The target is the addiction module toxin RelE from Roseateles.

Target sequence: MSAQRSLEWSPRALAVYDRFIDELSTANPIAAEEFNDEVFERLSMVLTFPNLYRESSRVAGVREMVVRPNYFIVYRLTRTKVRILNFEHTRRNWPKPPRPSTVRRRK

Starting minibinder sequence: QRRRRRRFFVERGDDGNLYVYDEDGELLLTFSPNGSVTITPKGLLAARLSWAPFRRIYRAWARFFFYARR

The predicted pose of the binder on its target:
């Protein structure tokens, strides 16, 4: 296989995901383990097949990976990385009103 | 549930990064000072089996940097 991209968690996305898994693990350790396995399995598939998920119709330049009906991961591809930008509840408020630095990307 | 039997090694760099290697010396994860984490393809396989060991490292590392900031 040609050189695979590395996975990069942004600080925000990782903090949100870590807190979610910790809370889930407190309530149901087995469910947390299964959720984590599913997330990283799908991320492994993205590293192998970068175009597996289509671009978001809601925010330009990013892709959405649904994890269970309740959650999705927002990520962007670069030449060398899959960059995880957000971990979100399947939701009503995404994309949220723009923050100055998170919505606008350089061209 | 069966667990990975492999151990990993952690090395702190002068650049502020924390490097996590498997027992064969291959890089799995890099924790950067800005809070981001890079995971290699081999690291992703390990994280898929269990994120918990890496989460413990992440939390210890994050507290170190937050505490050291003044």
């Amino acid at each position: 296989m040609s050189a695979q991209r590395s996975l990069e968690w942004s600080p925000r996305a990782l903090a949100v995901y870590d807190r979610f898994i910790d809370e889930l693990s407190t309530a149901n350790p087995i469910a947390a383990e299964e959720f984590n396995d599913e997330v990283f399995e799908r991320l492994s598939m993205v590293l192998t097949f970068p175009n597996l998920y289509r671009e978001s119709s809601r925010v330009a330049g990013v892709r959405e990976m649904v994890v269970r009906p309740n959650y999705f991961i927002v990520y962007r591809l670069t030449r060398t990385k899959v960059r995880i930008l957000n971990f979100e509840h399947t939701r009503r408020n995404w994309p949220k009103p723009p923050r100055p630095s998170t919505v606008r990307r350089r061209k | 549930q069966r667990r990975r039997r492999r151990r990993f090694f952690v090395e702190r760099g002068d650049d502020g990064n924390l490097y996590v290697y498997d027992e064969d010396g291959e890089l799995l994860l890099t924790f950067s000072p800005n809070g981001s984490v890079t995971i290699t393809p081999k690291g992703l396989l390990a994280a898929r089996l269990s994120w918990a060991p890496f989460r413990r490292i992440y939390r210890a590392w994050a507290r170190f940097f937050f505490y050291a900031r003044r």

All structures and outcomes here are computed: a model's prediction, not an assay, decides how each variant ranks.

## Variant 1

The binder mutations I39->V + P41->V + A47->T rank worse than the start, which remains the working design. Originally, I39 in strand 4 pairs with the backbone of target L7, while P41 and A47 in helix 1 rest on target Q4 and F40, respectively. The model cannot place the variant reliably, leaving the cause open.

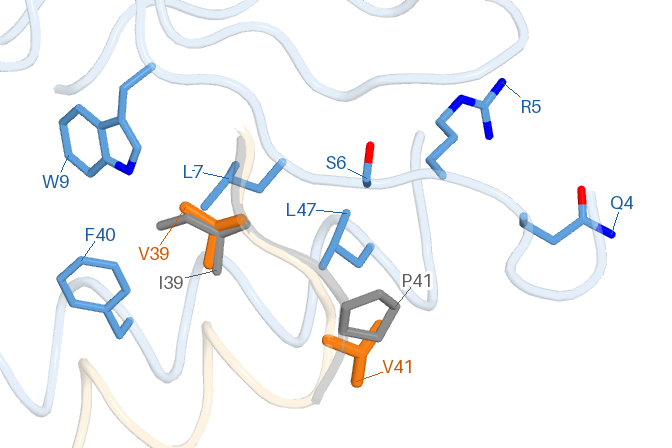
I39->V + P41->V near target Q4 and L7, with old side chains gray, new ones orange and target residues blue. These views use one predicted model apiece and draw its polar contacts as dashes; the description keeps to bonds found in a majority of the models.

## Variant 2

S36->R + L44->Y + R48->Y is predicted to impair binding severely. In strand 4, S36 lies against target E8 and P11. In helix 1, L44 nestles among target F40, L43, S44 and L47, and R48 forms salt bridges with target D37 and E41. No dependable complex emerges; tyrosine may crowd position 44, and cannot supply the charge at 48.

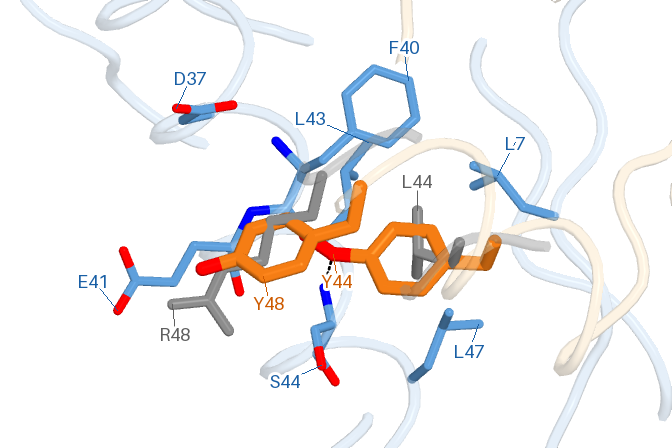
L44->Y + R48->Y beside target D37, F40, E41 and L47.

## Variant 3

R48->Q + R55->E + R59->Y comes out far behind. All three arginines face acids: R48 pairs with target D37 and E41, while in helix 2, R55 pairs with target D18, and R59 with target D18 and D22. The new arrangement is uncertain, but removing positive charges and adding a negative one plausibly spoils this attraction.

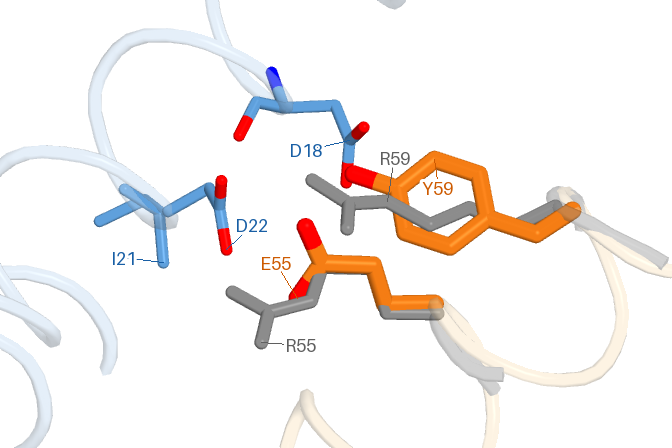
R55->E + R59->Y laid onto the earlier design's pose, with target D18, I21 and D22.

## Variant 4

With G35->A + L44->D + W51->Y, the design is far less likely to bind, by the model. G35 only grazes target P11, but L44 and helix 2's W51 both lean on target F40. The variant has no trustworthy placement. Burying aspartate in a largely hydrophobic patch is a likely cost, though it is not tested alone.

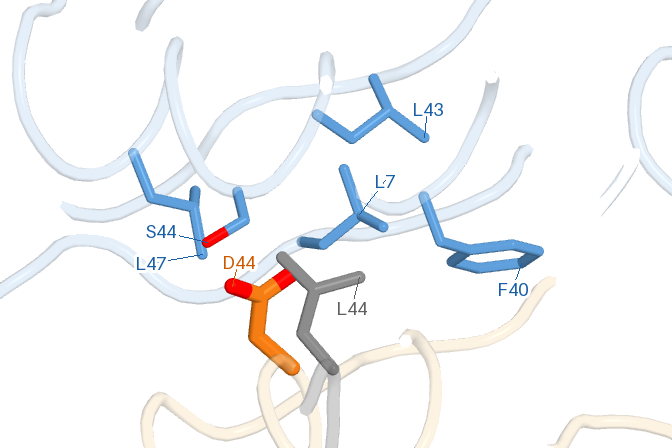
L44->D overlaid on the earlier design's pose, among target F40, L43 and L47.

## Variant 5

R3->K + D24->E + L44->V ranks better and becomes the working design. The two loop mutations preserve charge and make no lasting target contact. V44 keeps leucine's contacts with target F40, S44 and L47, trading target L43 for L7, while P41 gains target L47. The smaller hydrophobe may let helix 1 settle closer, although the loop changes could contribute.

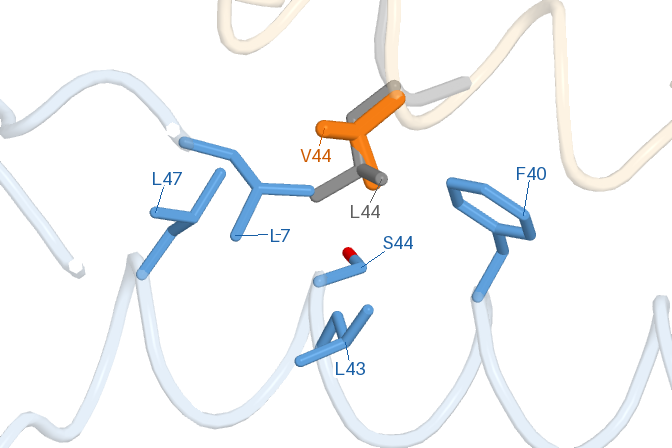
L44->V among target L7, F40, L43, S44 and L47.

## Variant 6

S36->P + L45->A + R59->T is predicted to diminish binding. Proline keeps serine's contact with target E8, but A45 loses a faint touch on target S44, and T59 gives up the salt bridges to target D18 and D22. Lost charge may matter, as may proline's poor fit in a strand.

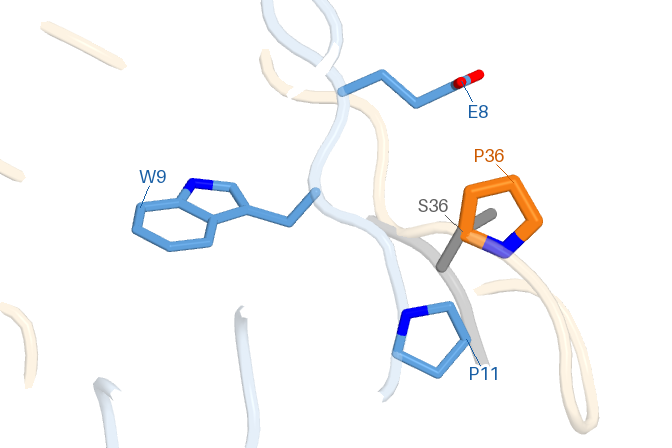
S36->P next to target E8, W9 and P11.

## Variant 7

S36->N + Y58->F + R59->A ranks far worse. N36 still meets target E8. In helix 2, F58 retains target L14 but, lacking tyrosine's hydroxyl, no longer reaches target D18, and A59 drops both salt bridges. A looser hold on this acidic patch may explain the decline, despite a new hydrogen bond from W51 to target D18.

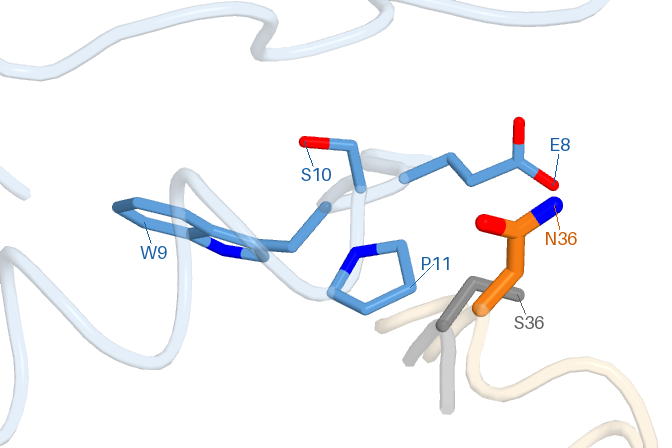
S36->N alongside target E8, S10 and P11.

## Variant 8

G25->R + V37->A + A62->I comes out ahead, and all three mutations carry forward. In strand 4, A37 preserves the backbone hydrogen bond to target W9 but sheds valine's contact with target L14. Neither loop position 25 nor helix position 62 steadily touches the target, before or after, so the contacts do not explain the gain.

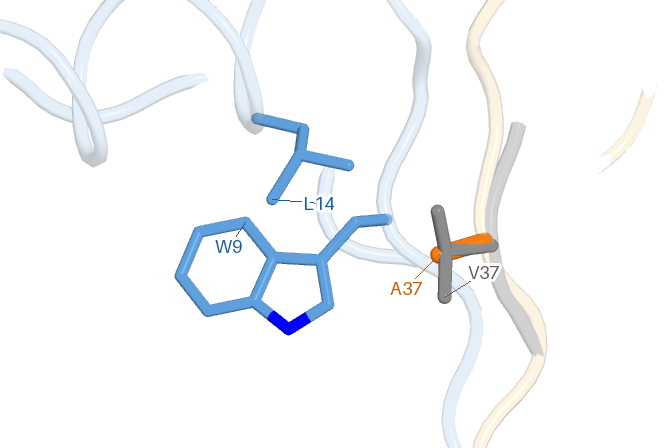
V37->A with target W9 and L14.

## Variant 9

N34->D + I39->F + W51->G is predicted to impair binding greatly. Loop position 34 still skims target P11, and F39 adds target F40 to its partners. Glycine, however, erases W51's packing against target L14 and F40, and R48 and R55 each lose a salt bridge. Replacing a large ring with flexible glycine may leave a cavity and loosen helix 2.

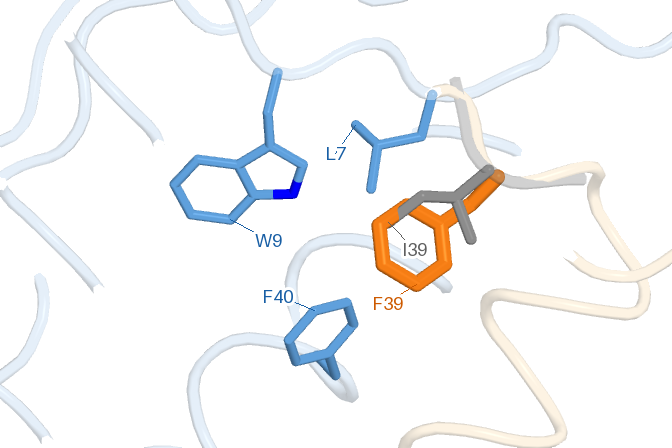
I39->F amid target L7, W9 and F40.

## Variant 10

F31->M + S36->R + A47->G falls far behind in the prediction. In the working design, F31 in strand 3 brushes target L14, S36 meets target S10 and P11, and A47 touches target F40 while its backbone hydrogen-bonds to target N36. Both variants containing R36 lack a convincing pose, which casts suspicion on arginine there without isolating it.

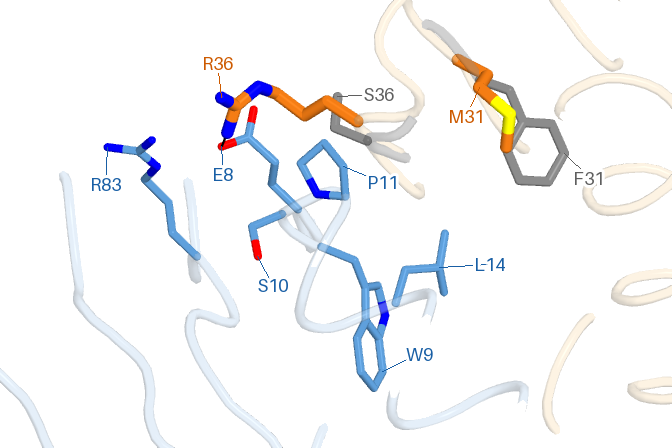
F31->M + S36->R near target S10, P11 and L14.

## Variant 11

S36->A + I39->M + R59->F ranks about the same and is not kept. A36 loses target S10, while M39 gains target F40. F59 rests on target D18 without arginine's salt bridges, and W51 picks up target Y17, D18 and I21. The added contacts may offset the lost charge, so R59 appears replaceable in some settings.

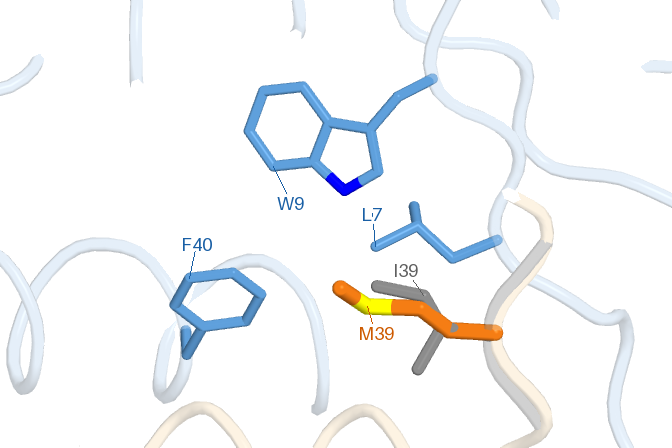
I39->M beside target L7, W9 and F40.

## Variant 12

By the model, A37->N + R48->K + S50->D makes binding far less likely. N37 still hydrogen-bonds to target W9, but no longer backbone to backbone, and I39 loses its packing there. K48 retains both salt bridges, while loop residue D50 loses a light touch on target N36. Disturbed strand pairing is one plausible cause.

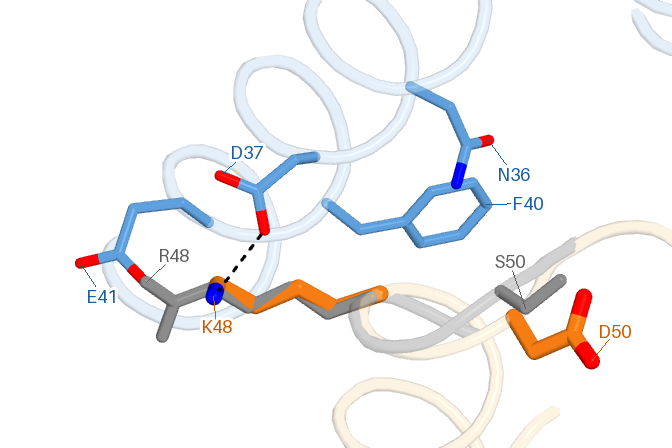
R48->K + S50->D with target N36, D37 and E41.

## Variant 13

F31->H + R55->D + R59->N ranks far worse. F31 has only a marginal contact with target L14, but the two arginines supply helix 2's salt bridges to target D18 and D22. The model finds no reliable arrangement. As in variant 3, an acid at 55 would face other acids, suggesting repulsion.

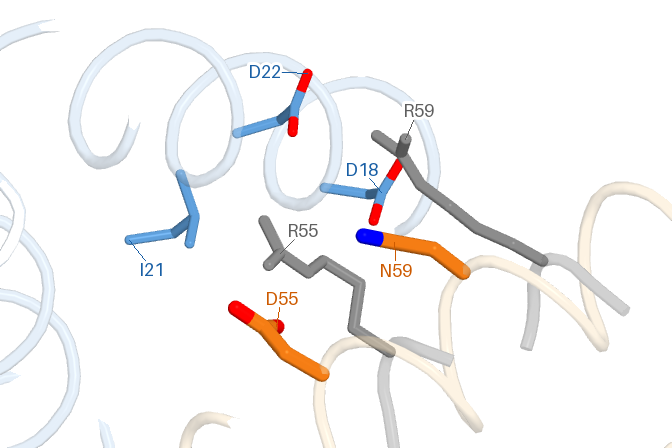
R55->D + R59->N superimposed on the earlier design's pose, near target D18 and D22.

## Variant 14

A37->G + R48->A + R55->P is predicted to diminish binding sharply. A37 pairs with target W9, R48 with target D37 and E41, and R55 with target D22. The new contacts are too uncertain to read. Besides the loss of two charges, glycine may loosen the strand and proline may kink helix 2.

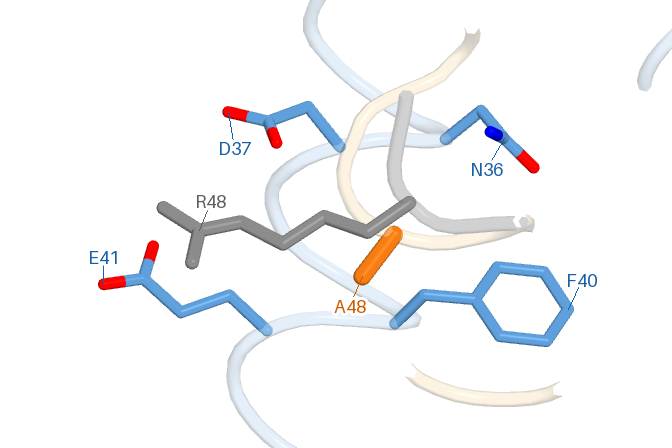
R48->A laid onto the earlier design's pose, beside target D37, F40 and E41.

## Variant 15

I39->F + F64->R + F66->E is predicted to boost binding, giving a new working design. F39 keeps isoleucine's backbone hydrogen bond to target L7 and its packing on target L7 and W9. Positions 64 and 66 in helix 2 stay off the interface, so the contacts offer no clear explanation. The ring may fit more snugly, or charged residues may suit that helix better. Either way, F39 alone is unlikely to account for variant 9.

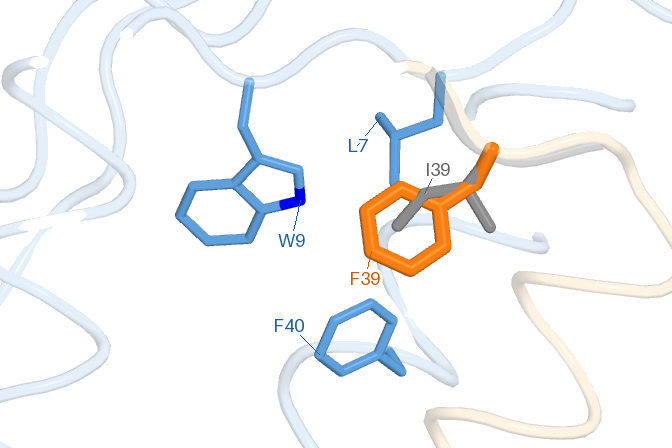
I39->F next to target L7, W9 and F40.

## Variant 16

N34->D + P41->L + W51->G comes out behind. D34 stays at the fringe, and L41 extends from target Q4 to target S44 and L47. G51 again abandons target L14 and F40, and R48 loses its salt bridge to target D37. The echo of variant 9 suggests that tryptophan matters, although N34->D accompanies its removal both times.

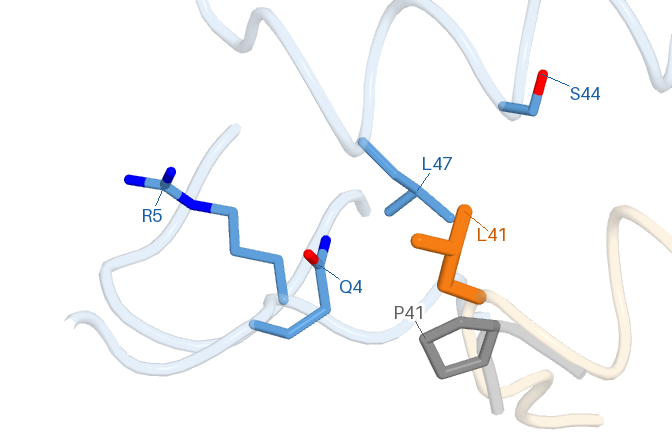
P41->L among target Q4, S44 and L47.

## Variant 17

A37->S + A47->V + S50->Y ranks far worse. S37 maintains the strand pairing with target W9. V47 still meets target F40 but loses the backbone hydrogen bond to target N36, and Y50 finds no stable partner. W51 also slips off target L14, hinting that added bulk shifts the helices.

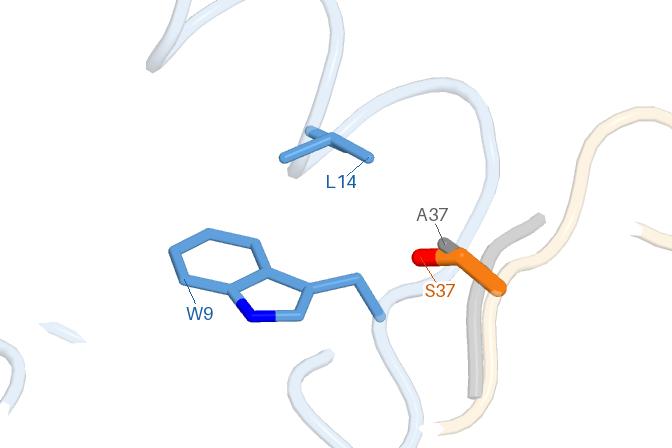
A37->S near target W9 and L14.

## Variant 18

S36->Y + A47->Y + R48->N is less likely to bind, by the model. Y36 adds target E8 to its contacts, while Y47 keeps target F40 but forfeits the hydrogen bond to target N36. Short, neutral N48 loses arginine's packing and its salt bridges to target D37 and E41. These losses probably outweigh the extra strand contact.

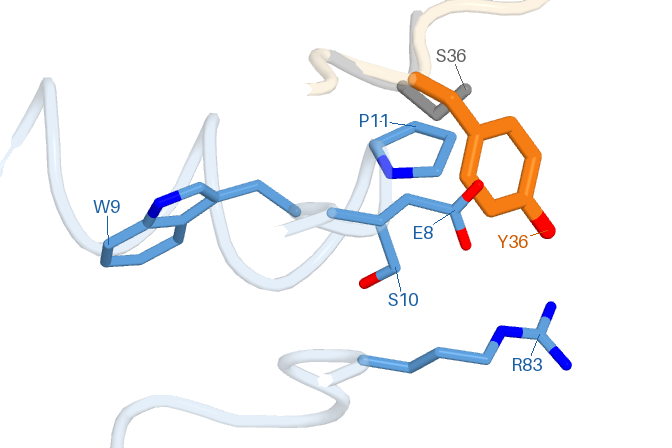
S36->Y with target E8, S10 and P11.

## Variant 19

V44->A + A47->L + R48->F comes out far behind. All three original helix 1 residues gather around target F40, and the mutated binder cannot be positioned with confidence. Alanine may underfill the hydrophobic patch and leucine may crowd it, while phenylalanine cannot form salt bridges with target D37 and E41.

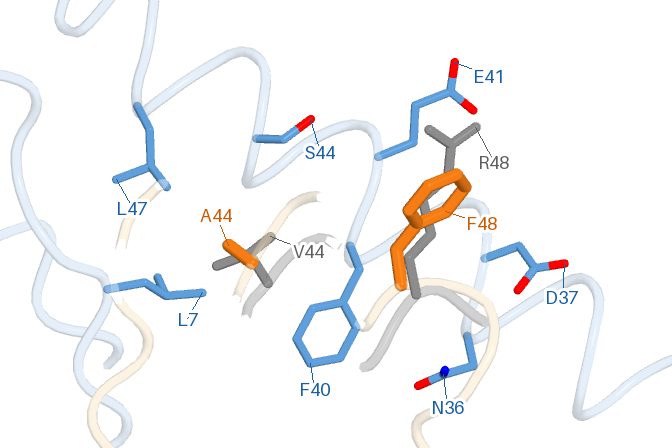
V44->A + R48->F around target D37, F40, E41 and L47.

## What this target wants

The best design is variant 15, which ranks far better than the start and has a confidently predicted interface. It carries R3->K + D24->E + G25->R + V37->A + I39->F + L44->V + A62->I + F64->R + F66->E.

Final sequence: QRKRRRRFFVERGDDGNLYVYDEERELLLTFSPNGSATFTPKGVLAARLSWAPFRRIYRAWIRRFEYARR

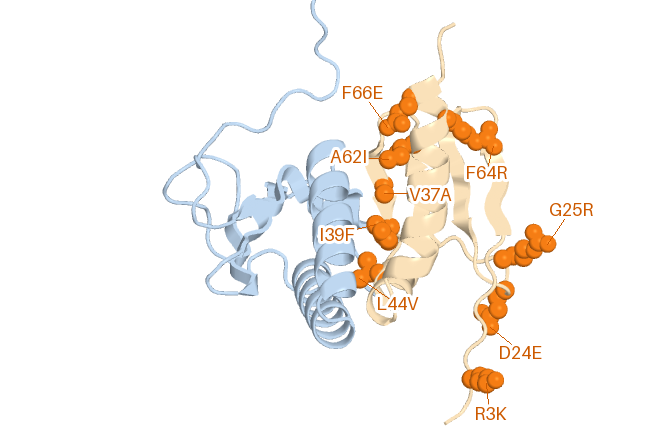
The whole final complex, with the target pale blue, the binder pale orange and side chains that differ from the start as orange spheres.

The predictions favor a binder strand that pairs backbone to backbone with target W9 and L7 through positions 37 and 39. Alanine suffices at 37, while 39 suits a sizeable hydrophobe such as phenylalanine. Around target F40, they favor a compact hydrophobe like valine at 44, a small alanine at 47 and tryptophan at 51. Tyrosine at 58 spans target L14 and D18.

They also favor positive charge opposite the target's acids: arginine at 48 for target D37 and E41, and at 55 and 59 for target D22 and D18, with some latitude at 59.

Variants rank lower when they carry acids at 44 or 55, arginine at 36, larger residues at 47, neutral residues at 48, or new glycines or prolines in the contacting strand and helices. Because the mutations come in groups, each of these preferences remains an inference.